# Minibinder designs against a Bacteroidales DUF3791 domain-containing protein

Target sequence: MKITKRQLDFIINSDVEELVSMLQKKCQMPLAAAFDHVYNSKTYQSLLNVRTGLYLQSPEYIYPYLKEELKQLDAIGL

Starting binder: GLSEERMEEIMKALQKAAEERKKELGTDDEVDVAVKQMAKGKIKLFVAIGKPLREILVLKSEVENKSDEELVEFFKALLRQ

Co-folded model of the target and the binder:
Amino acid sequence: MKITKRQLDFIINSDVEELVSMLQKKCQMPLAAAFDHVYNSKTYQSLLNVRTGLYLQSPEYIYPYLKEELKQLDAIGL
Amino acid sequence: GLSEERMEEIMKALQKAAEERKKELGTDDEVDVAVKQMAKGKIKLFVAIGKPLREILVLKSEVENKSDEELVEFFKALLRQ
């Protein structure tokens, strides 16, 4: 399915809000830190890349990718 | 969750309902719609007629077994709210 830039923007903005909320609730992450984590994540770059198809998935499907990135950052002391 | 094909059918029905709503409003504004699966058996609808974006949550059960014609009527009713 082809998606317009405007359609993709609707979806991604909604996903970021949901993912930030999930980080706050499930990881007790402060709001600014949650936004920072999402926007600097490989997961966010995959959302922007329509060839991955990740933008089609629910926020609940996407969230584990962000959680795994947190685990990896913790494992290397970042 | 619903198949990618079913989600496309839902999006097309939403597009048609939004175009009909645009006619009712008497505007030349551009129609843009999108749909996305959400957690807990929900579907998020995105509708813009012009600049204001509406985000509407519906249940998967409310859409999954509707025909194309039933979907358009369902979405038209939602957009009139």

All structures and binding outcomes here are predictions, with no affinity measurements behind them.

1. V47P sharply lowers predicted affinity relative to the starting binder. Val47, in the binder's second strand, has no stable contact with the target, yet the proline variant cannot be placed with confidence. Proline lacks a backbone NH and may disturb the strand in this sequence, but the contacts do not establish a cause. The starting binder remains the parent sequence.

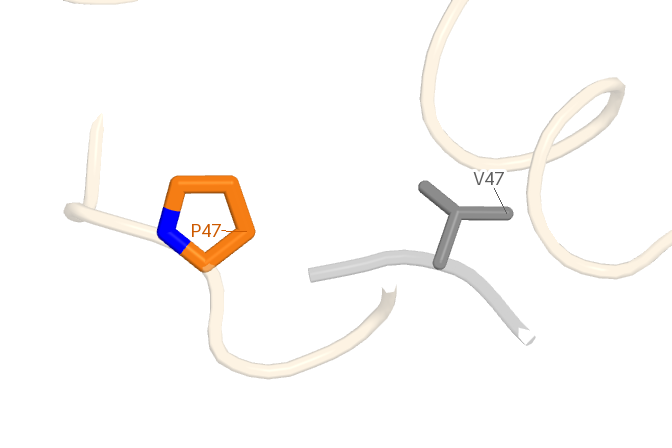
V47P is overlaid on the earlier pose, with the old side chain gray and the new one orange; target residues, blue in these close-ups, are too distant to appear. These views use one predicted model apiece and draw its polar contacts as dashes; the text follows the consensus of the predictions, so the two can differ.

2. K44S is predicted to be very harmful. The binder's Lys44, also in the second strand, hydrogen-bonds to target Ser14 and forms a salt bridge with target Glu18. With serine, no reliable binding mode emerges, probably because this short, neutral side chain has neither the reach nor the charge to serve both partners. Lys44 stays.

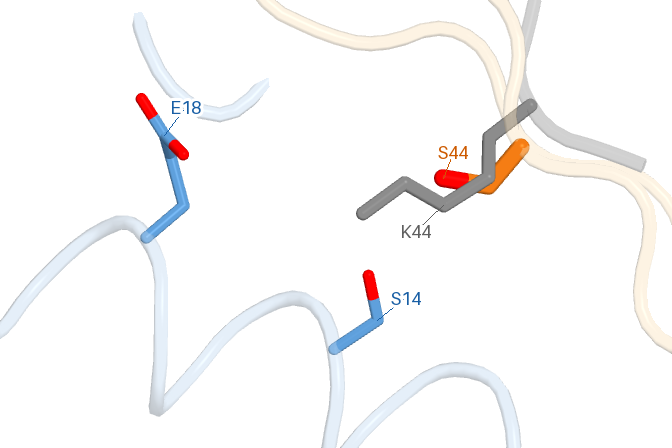
K44S is shown with target Ser14 and Glu18.

3. K40R is predicted to be harmless, but brings no gain. The binder's loop residue Lys40 has no lasting target contact, while arginine lies near the like charge of target Lys25. The binder shifts: its Ala34 and Lys44 gain packing on target Phe10, and its Asp32 stops packing on target Arg6 and Phe10. These changes may roughly cancel, and the parent sequence is unchanged.

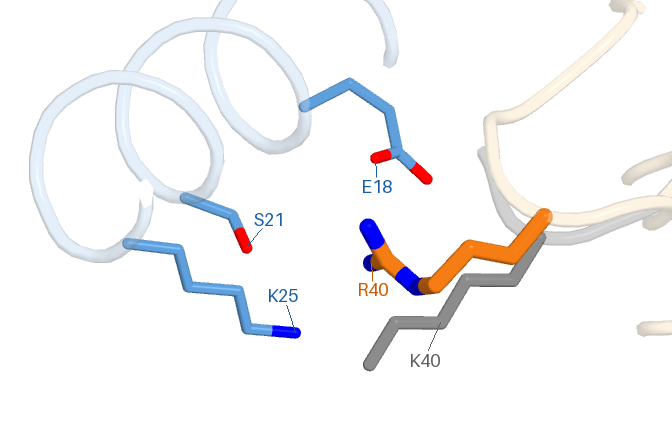
K40R is shown with target Glu18, Ser21 and Lys25, the old binder overlaid on the new pose.

4. With M38H, predicted affinity increases. Histidine at this first-strand position lies against target Glu18 and Pro59, just as methionine does. Nearby, binder Lys36 gains packing on target Leu56 and loses a hydrogen bond to the backbone of target Tyr55. A polar ring may suit a site shared by a carboxylate and a proline, though the contacts alone do not explain the gain. This becomes the parent sequence.

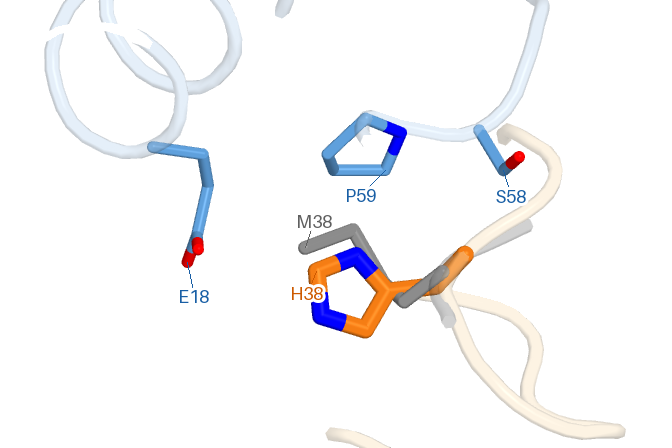
M38H is shown with target Glu18, Ser58 and Pro59.

5. D32E/Q37P/V47P gives a better predicted binder. In the binder's first strand, Asp32 packs on target Arg6 and Phe10 and pairs with the arginine's charge; the longer Glu32 instead rests on target Thr4, hydrogen-bonding to its side chain and backbone. Pro37 gives up glutamine's backbone hydrogen bond with target Leu56 and packs on target Ser58. Pro47 makes no persistent contact, but the backbones of binder Phe46 and Lys51 gain hydrogen bonds to target Gln7 and Arg6, respectively. No single mutation can take the credit, and the contrast with design 1 suggests that tolerance of Pro47 depends on the surrounding sequence. All three are carried forward.

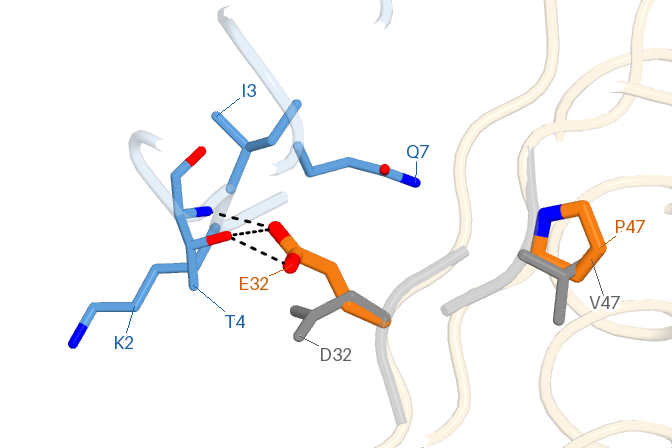
D32E and V47P are shown with target Lys2, Ile3, Thr4 and Gln7, the old binder overlaid on the new pose.

6. E55Y makes the modelled interface deteriorate severely. Glu55, in the binder loop after the second strand, lies against target Phe10 and hydrogen-bonds to target Ser14. The tyrosine variant has no dependable docked position. Its bulky ring may be unable to fit beside Phe10 while preserving that bond. Glu55 is retained.

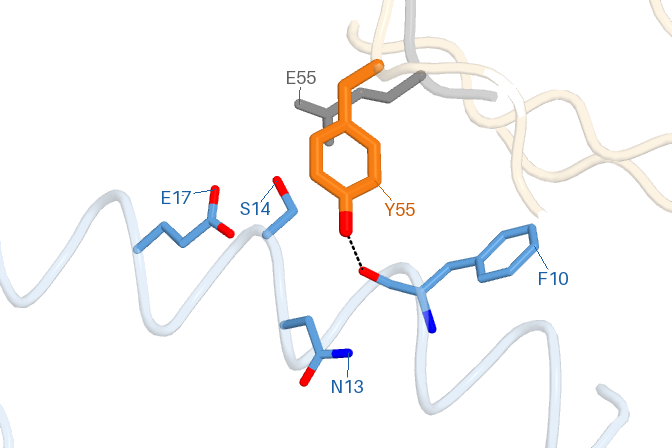
E55Y is shown with target Phe10, Asn13, Ser14 and Glu17.

7. A34L/P37Q/H38M yields a much poorer predicted binder. In the parent's first strand, Ala34 only grazes target Met1, Ile11 and Leu56, Pro37 rests on target Ser58, and His38 on target Glu18 and Pro59. The variant's placement is uncertain. Leucine may crowd its site, but the other two mutations reverse changes adopted earlier, and they pair Gln37 with Pro47 as in design 1. The cause cannot be isolated, and none is kept.

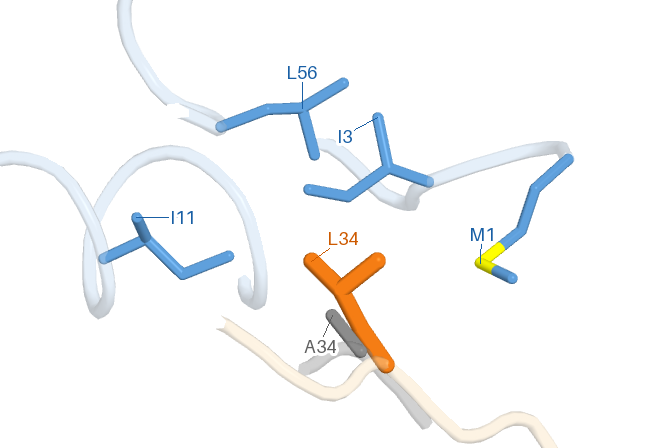
A34L is shown with target Met1, Ile3, Ile11 and Leu56.

8. A34T is predicted to be helpful. Where the binder's alanine makes only glancing contacts, threonine packs against target Ile11. A small branched side chain, of a kind well suited to strands, plausibly fills a gap without needing as much room as leucine. Thr34 joins the parent sequence.

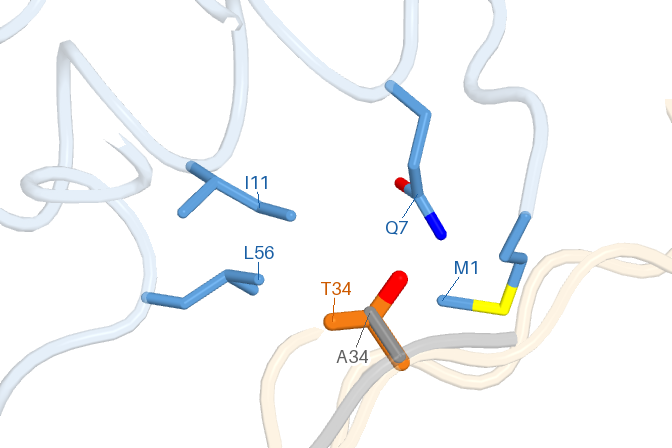
A34T is shown with target Met1, Gln7, Ile11 and Leu56.

9. For K44I/F46Y/K51Q, predicted affinity is far lower. In the parent, Lys44 hydrogen-bonds to target Ser14, Phe46 covers target Phe10, Ile11 and Ser14, and the backbone of loop residue Lys51 bonds to target Arg6. No convincing complex is obtained for the variant. Isoleucine cannot replace lysine's hydrogen bond, consistent with the sensitivity seen in design 2, and tyrosine may push a hydroxyl into a largely nonpolar patch. Their separate effects are unknown, and the parent stands.

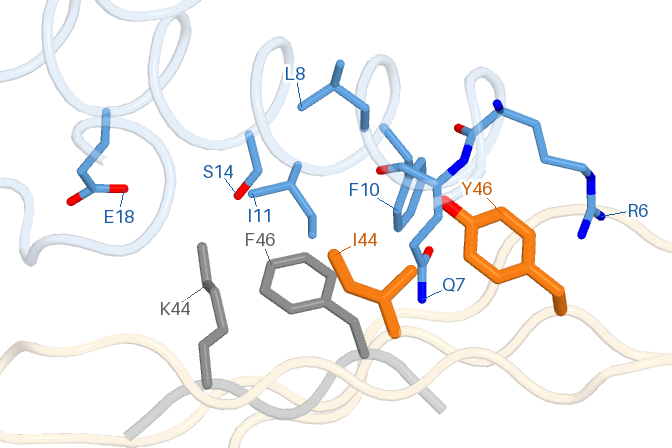
F46Y and K44I are overlaid on the earlier pose, beside target residues including Phe10, Ile11, Ser14 and Glu18.

10. K36D/K51F/R54K causes a steep fall in predicted affinity and leaves the binding mode unresolved. The binder's first-strand Lys36 forms a salt bridge with target Asp15, packs on target Leu56 and hydrogen-bonds to the backbone of target Gln57. Aspartate would bring a repelling charge to this site, making it a likely contributor. Binder Lys51 contacts target Arg6 through its backbone, and binder Arg54 only brushes target Phe10, but effects there cannot be excluded. All three mutations are dropped.

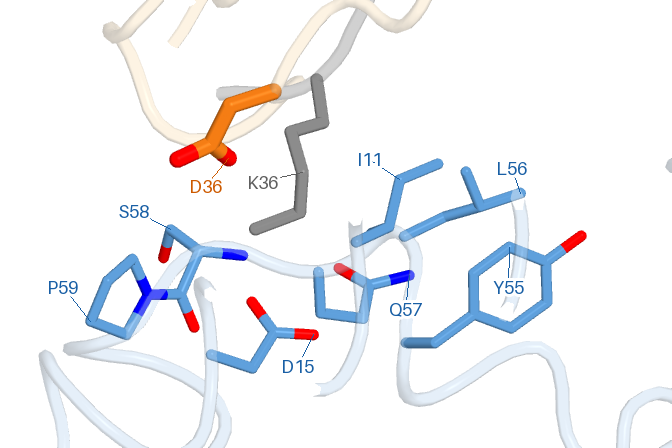
K36D is overlaid on the earlier pose, beside target residues including Asp15, Leu56 and Gln57.

11. E32F is predicted to be strongly harmful. The binder's Glu32 hydrogen-bonds to both the side chain and backbone of target Thr4, whereas phenylalanine simply packs on target Lys2, Ile3 and Gln7. Binder Pro52 also takes over from Leu53 against target Arg6 and Phe10. The new nonpolar contacts apparently cannot make up for the lost hydrogen bonds, so Glu32 stays.

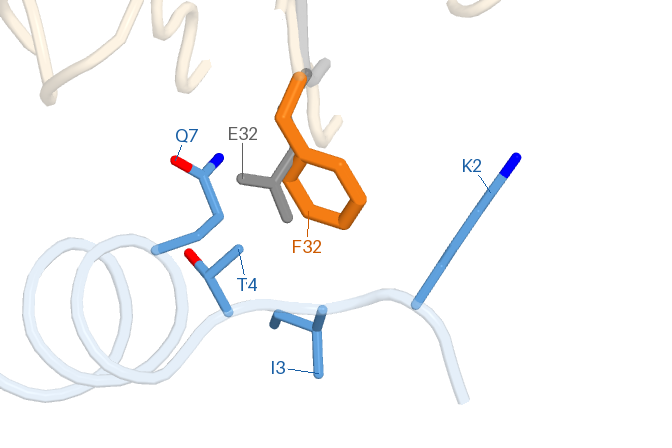
E32F is shown with target Lys2, Ile3, Thr4 and Gln7.

12. With K36I/F46H/A48S, the modelled interface deteriorates badly, and the binder has no well-defined position. Ile36 cannot supply lysine's salt bridge to target Asp15. His46 offers a smaller, more polar ring to target Phe10 and Ile11, and Ser48 replaces a second-strand alanine that has only marginal contact with target Arg6 and Gln7. The first two look the more costly, although this design cannot separate them. The parent sequence is kept.

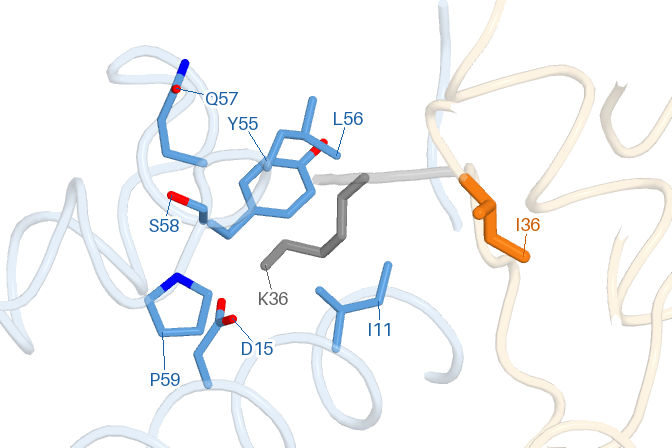
K36I is overlaid on the earlier pose, beside target residues including Ile11, Asp15 and Leu56.

13. K36Q alone greatly decreases predicted affinity, with no trustworthy bound arrangement. Glutamine can donate hydrogen bonds, but it is shorter than lysine and uncharged. This suggests that the site formed by target Asp15 and the Gln57 backbone needs lysine's charge, its reach or both. Losing the binder's Lys36 could therefore be enough to account for designs 10 and 12, and it is retained.

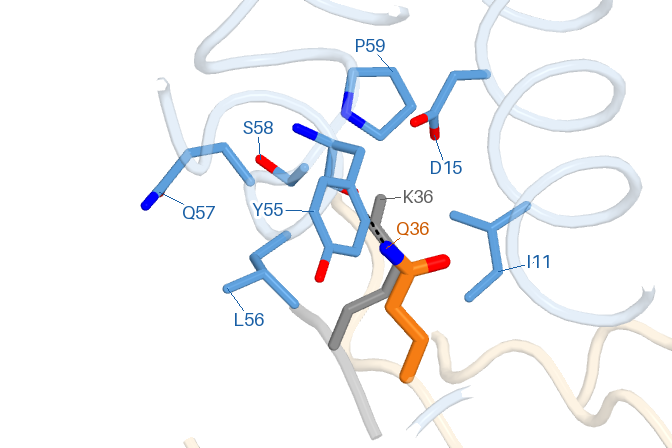
K36Q is shown with target residues including Asp15, Tyr55, Leu56 and Gln57.

14. L53D improves the modelled interface. The binder's loop residue Leu53 packs on target Arg6 and Phe10, while aspartate has only a slight contact with Phe10. Binder Pro52 now lies against both target residues, and binder Thr34 gains a hydrogen bond to target Gln7. Asp53 makes no salt bridge, so the benefit seems indirect, perhaps from letting the loop settle differently. This design becomes the parent sequence.

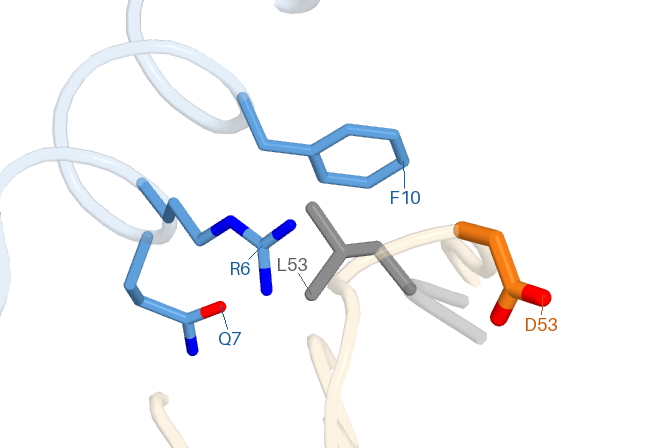
L53D is shown with target Arg6, Gln7 and Phe10.

15. D53I produces a far poorer predicted binder. Isoleucine packs on target Arg6, Gln7 and Phe10, touching more than aspartate does. However, binder Pro52 loses its hold on target Arg6 and Phe10, and binder Lys36 loses its bond to the target Tyr55 backbone. As with leucine, a hydrophobic residue here appears to compete with Pro52, though proline packing alone does not rescue design 11. Asp53 stays.

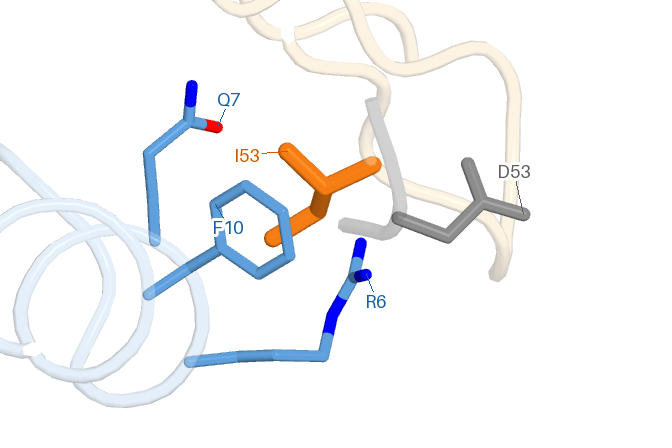
D53I is shown with target Arg6, Gln7 and Phe10.

16. Predicted affinity is much lower for K36N/A48G/E55G, which cannot be docked reliably. Asparagine lacks the charge and length with which binder Lys36 engages target Asp15 and the backbones of target Tyr55 and Gln57. Gly55 removes the side chain that bonds to target Ser14, along with its unfavorable charge near target Glu18. Gly48 replaces an alanine that just skims target Gln7. The loss of Lys36 may suffice, and the glycines may also loosen the binder. None is adopted.

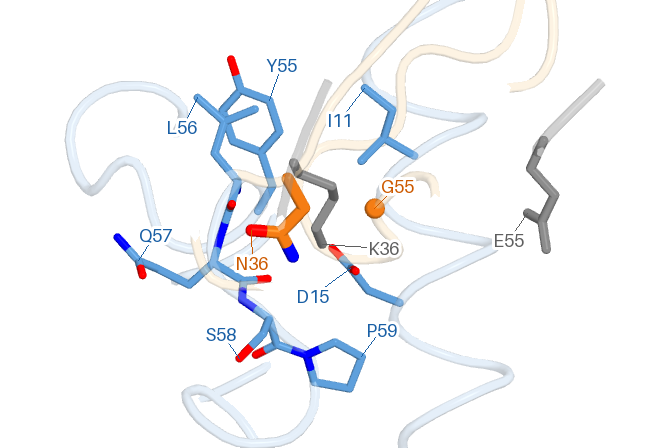
K36N and E55G are overlaid on the earlier pose, beside target residues including Asp15, Tyr55 and Gln57.

17. V33A is predicted to be very harmful. The binder's first-strand Val33 is only in faint contact with target Gln7, and alanine is similarly faint against target Met1, on which binder Met11 now packs. These small differences do not explain so large a loss. Valine may support the strand or the binder's own packing, and it is kept.

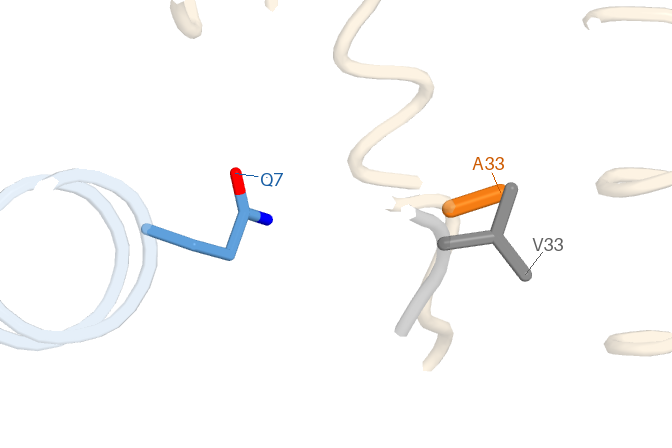
V33A is shown with target Gln7.

18. With A39S/K44M/P52R, predicted affinity decreases sharply and the binder changes position. Its Ser39 packs on target Glu18, where alanine only grazes target Glu60. Met44 lies on target Phe10 instead of bonding to target Ser14 and Glu18, and Arg52 keeps none of proline's packing on target Arg6, Gln7 and Phe10. Binder Glu32 also loses its hydrogen bonds to target Thr4. Several anchors disappear together, so no one mutation can be blamed, and the parent is unchanged.

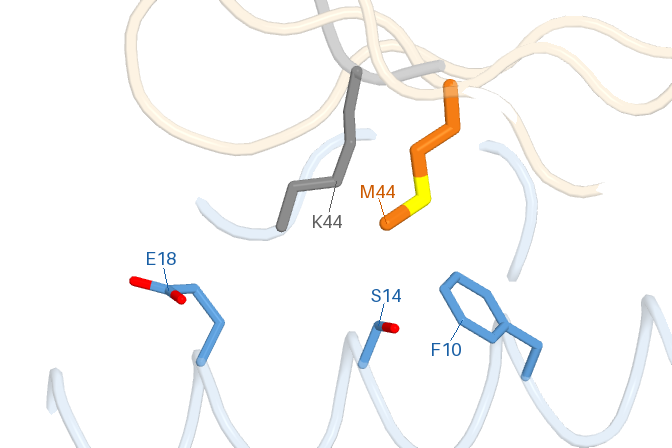
K44M is shown with target Phe10, Ser14 and Glu18.

The best sequence overall is design 14, which carries D32E/A34T/Q37P/M38H/V47P/L53D. Its predicted affinity is far higher than that of the starting binder, and its interface is modelled with confidence.

Final binder: GLSEERMEEIMKALQKAAEERKKELGTDDEVEVTVKPHAKGKIKLFPAIGKPDREILVLKSEVENKSDEELVEFFKALLRQ

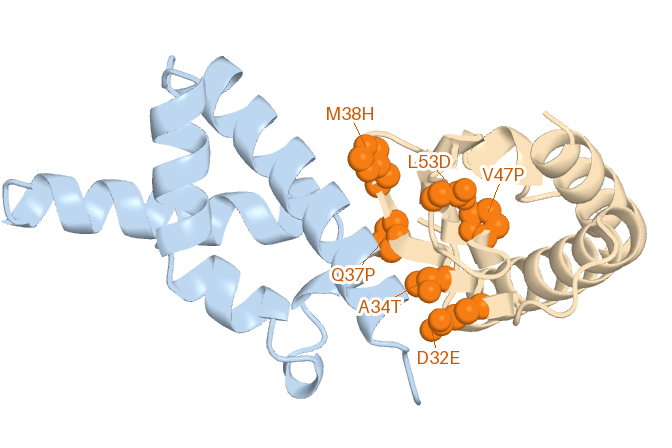
The final complex is shown with the target pale blue, the binder pale orange and the side chains that differ from the start as orange spheres.

On this target, the predictions favor a binder that covers the helical patch at Phe10 and Ile11 and makes specific polar contacts around it. The clearest requirements are two long, positively charged binder residues: Lys36 for target Asp15 and the backbones of Tyr55 and Gln57, and Lys44 for target Ser14 and Glu18. Binder Glu32 supplies hydrogen bonds to target Thr4, and binder Glu55 supplies one to target Ser14.

For packing, the models favor a small branched Thr34 against target Ile11 and Gln7, His38 against target Glu18 and Pro59, and a small polar Asp53 that leaves room for binder Pro52 on target Arg6, Gln7 and Phe10. Binder Phe46 covers the central patch and Pro37 rests on target Ser58, although neither is tested alone.

The predictions argue against shortening or neutralizing either lysine, placing an aromatic ring at binder position 32 or 55, putting a branched hydrophobic residue at 53, or trimming Val33 to alanine. Pro47 is best kept with the mutations that accompany it, since on its own it is predicted to be very harmful.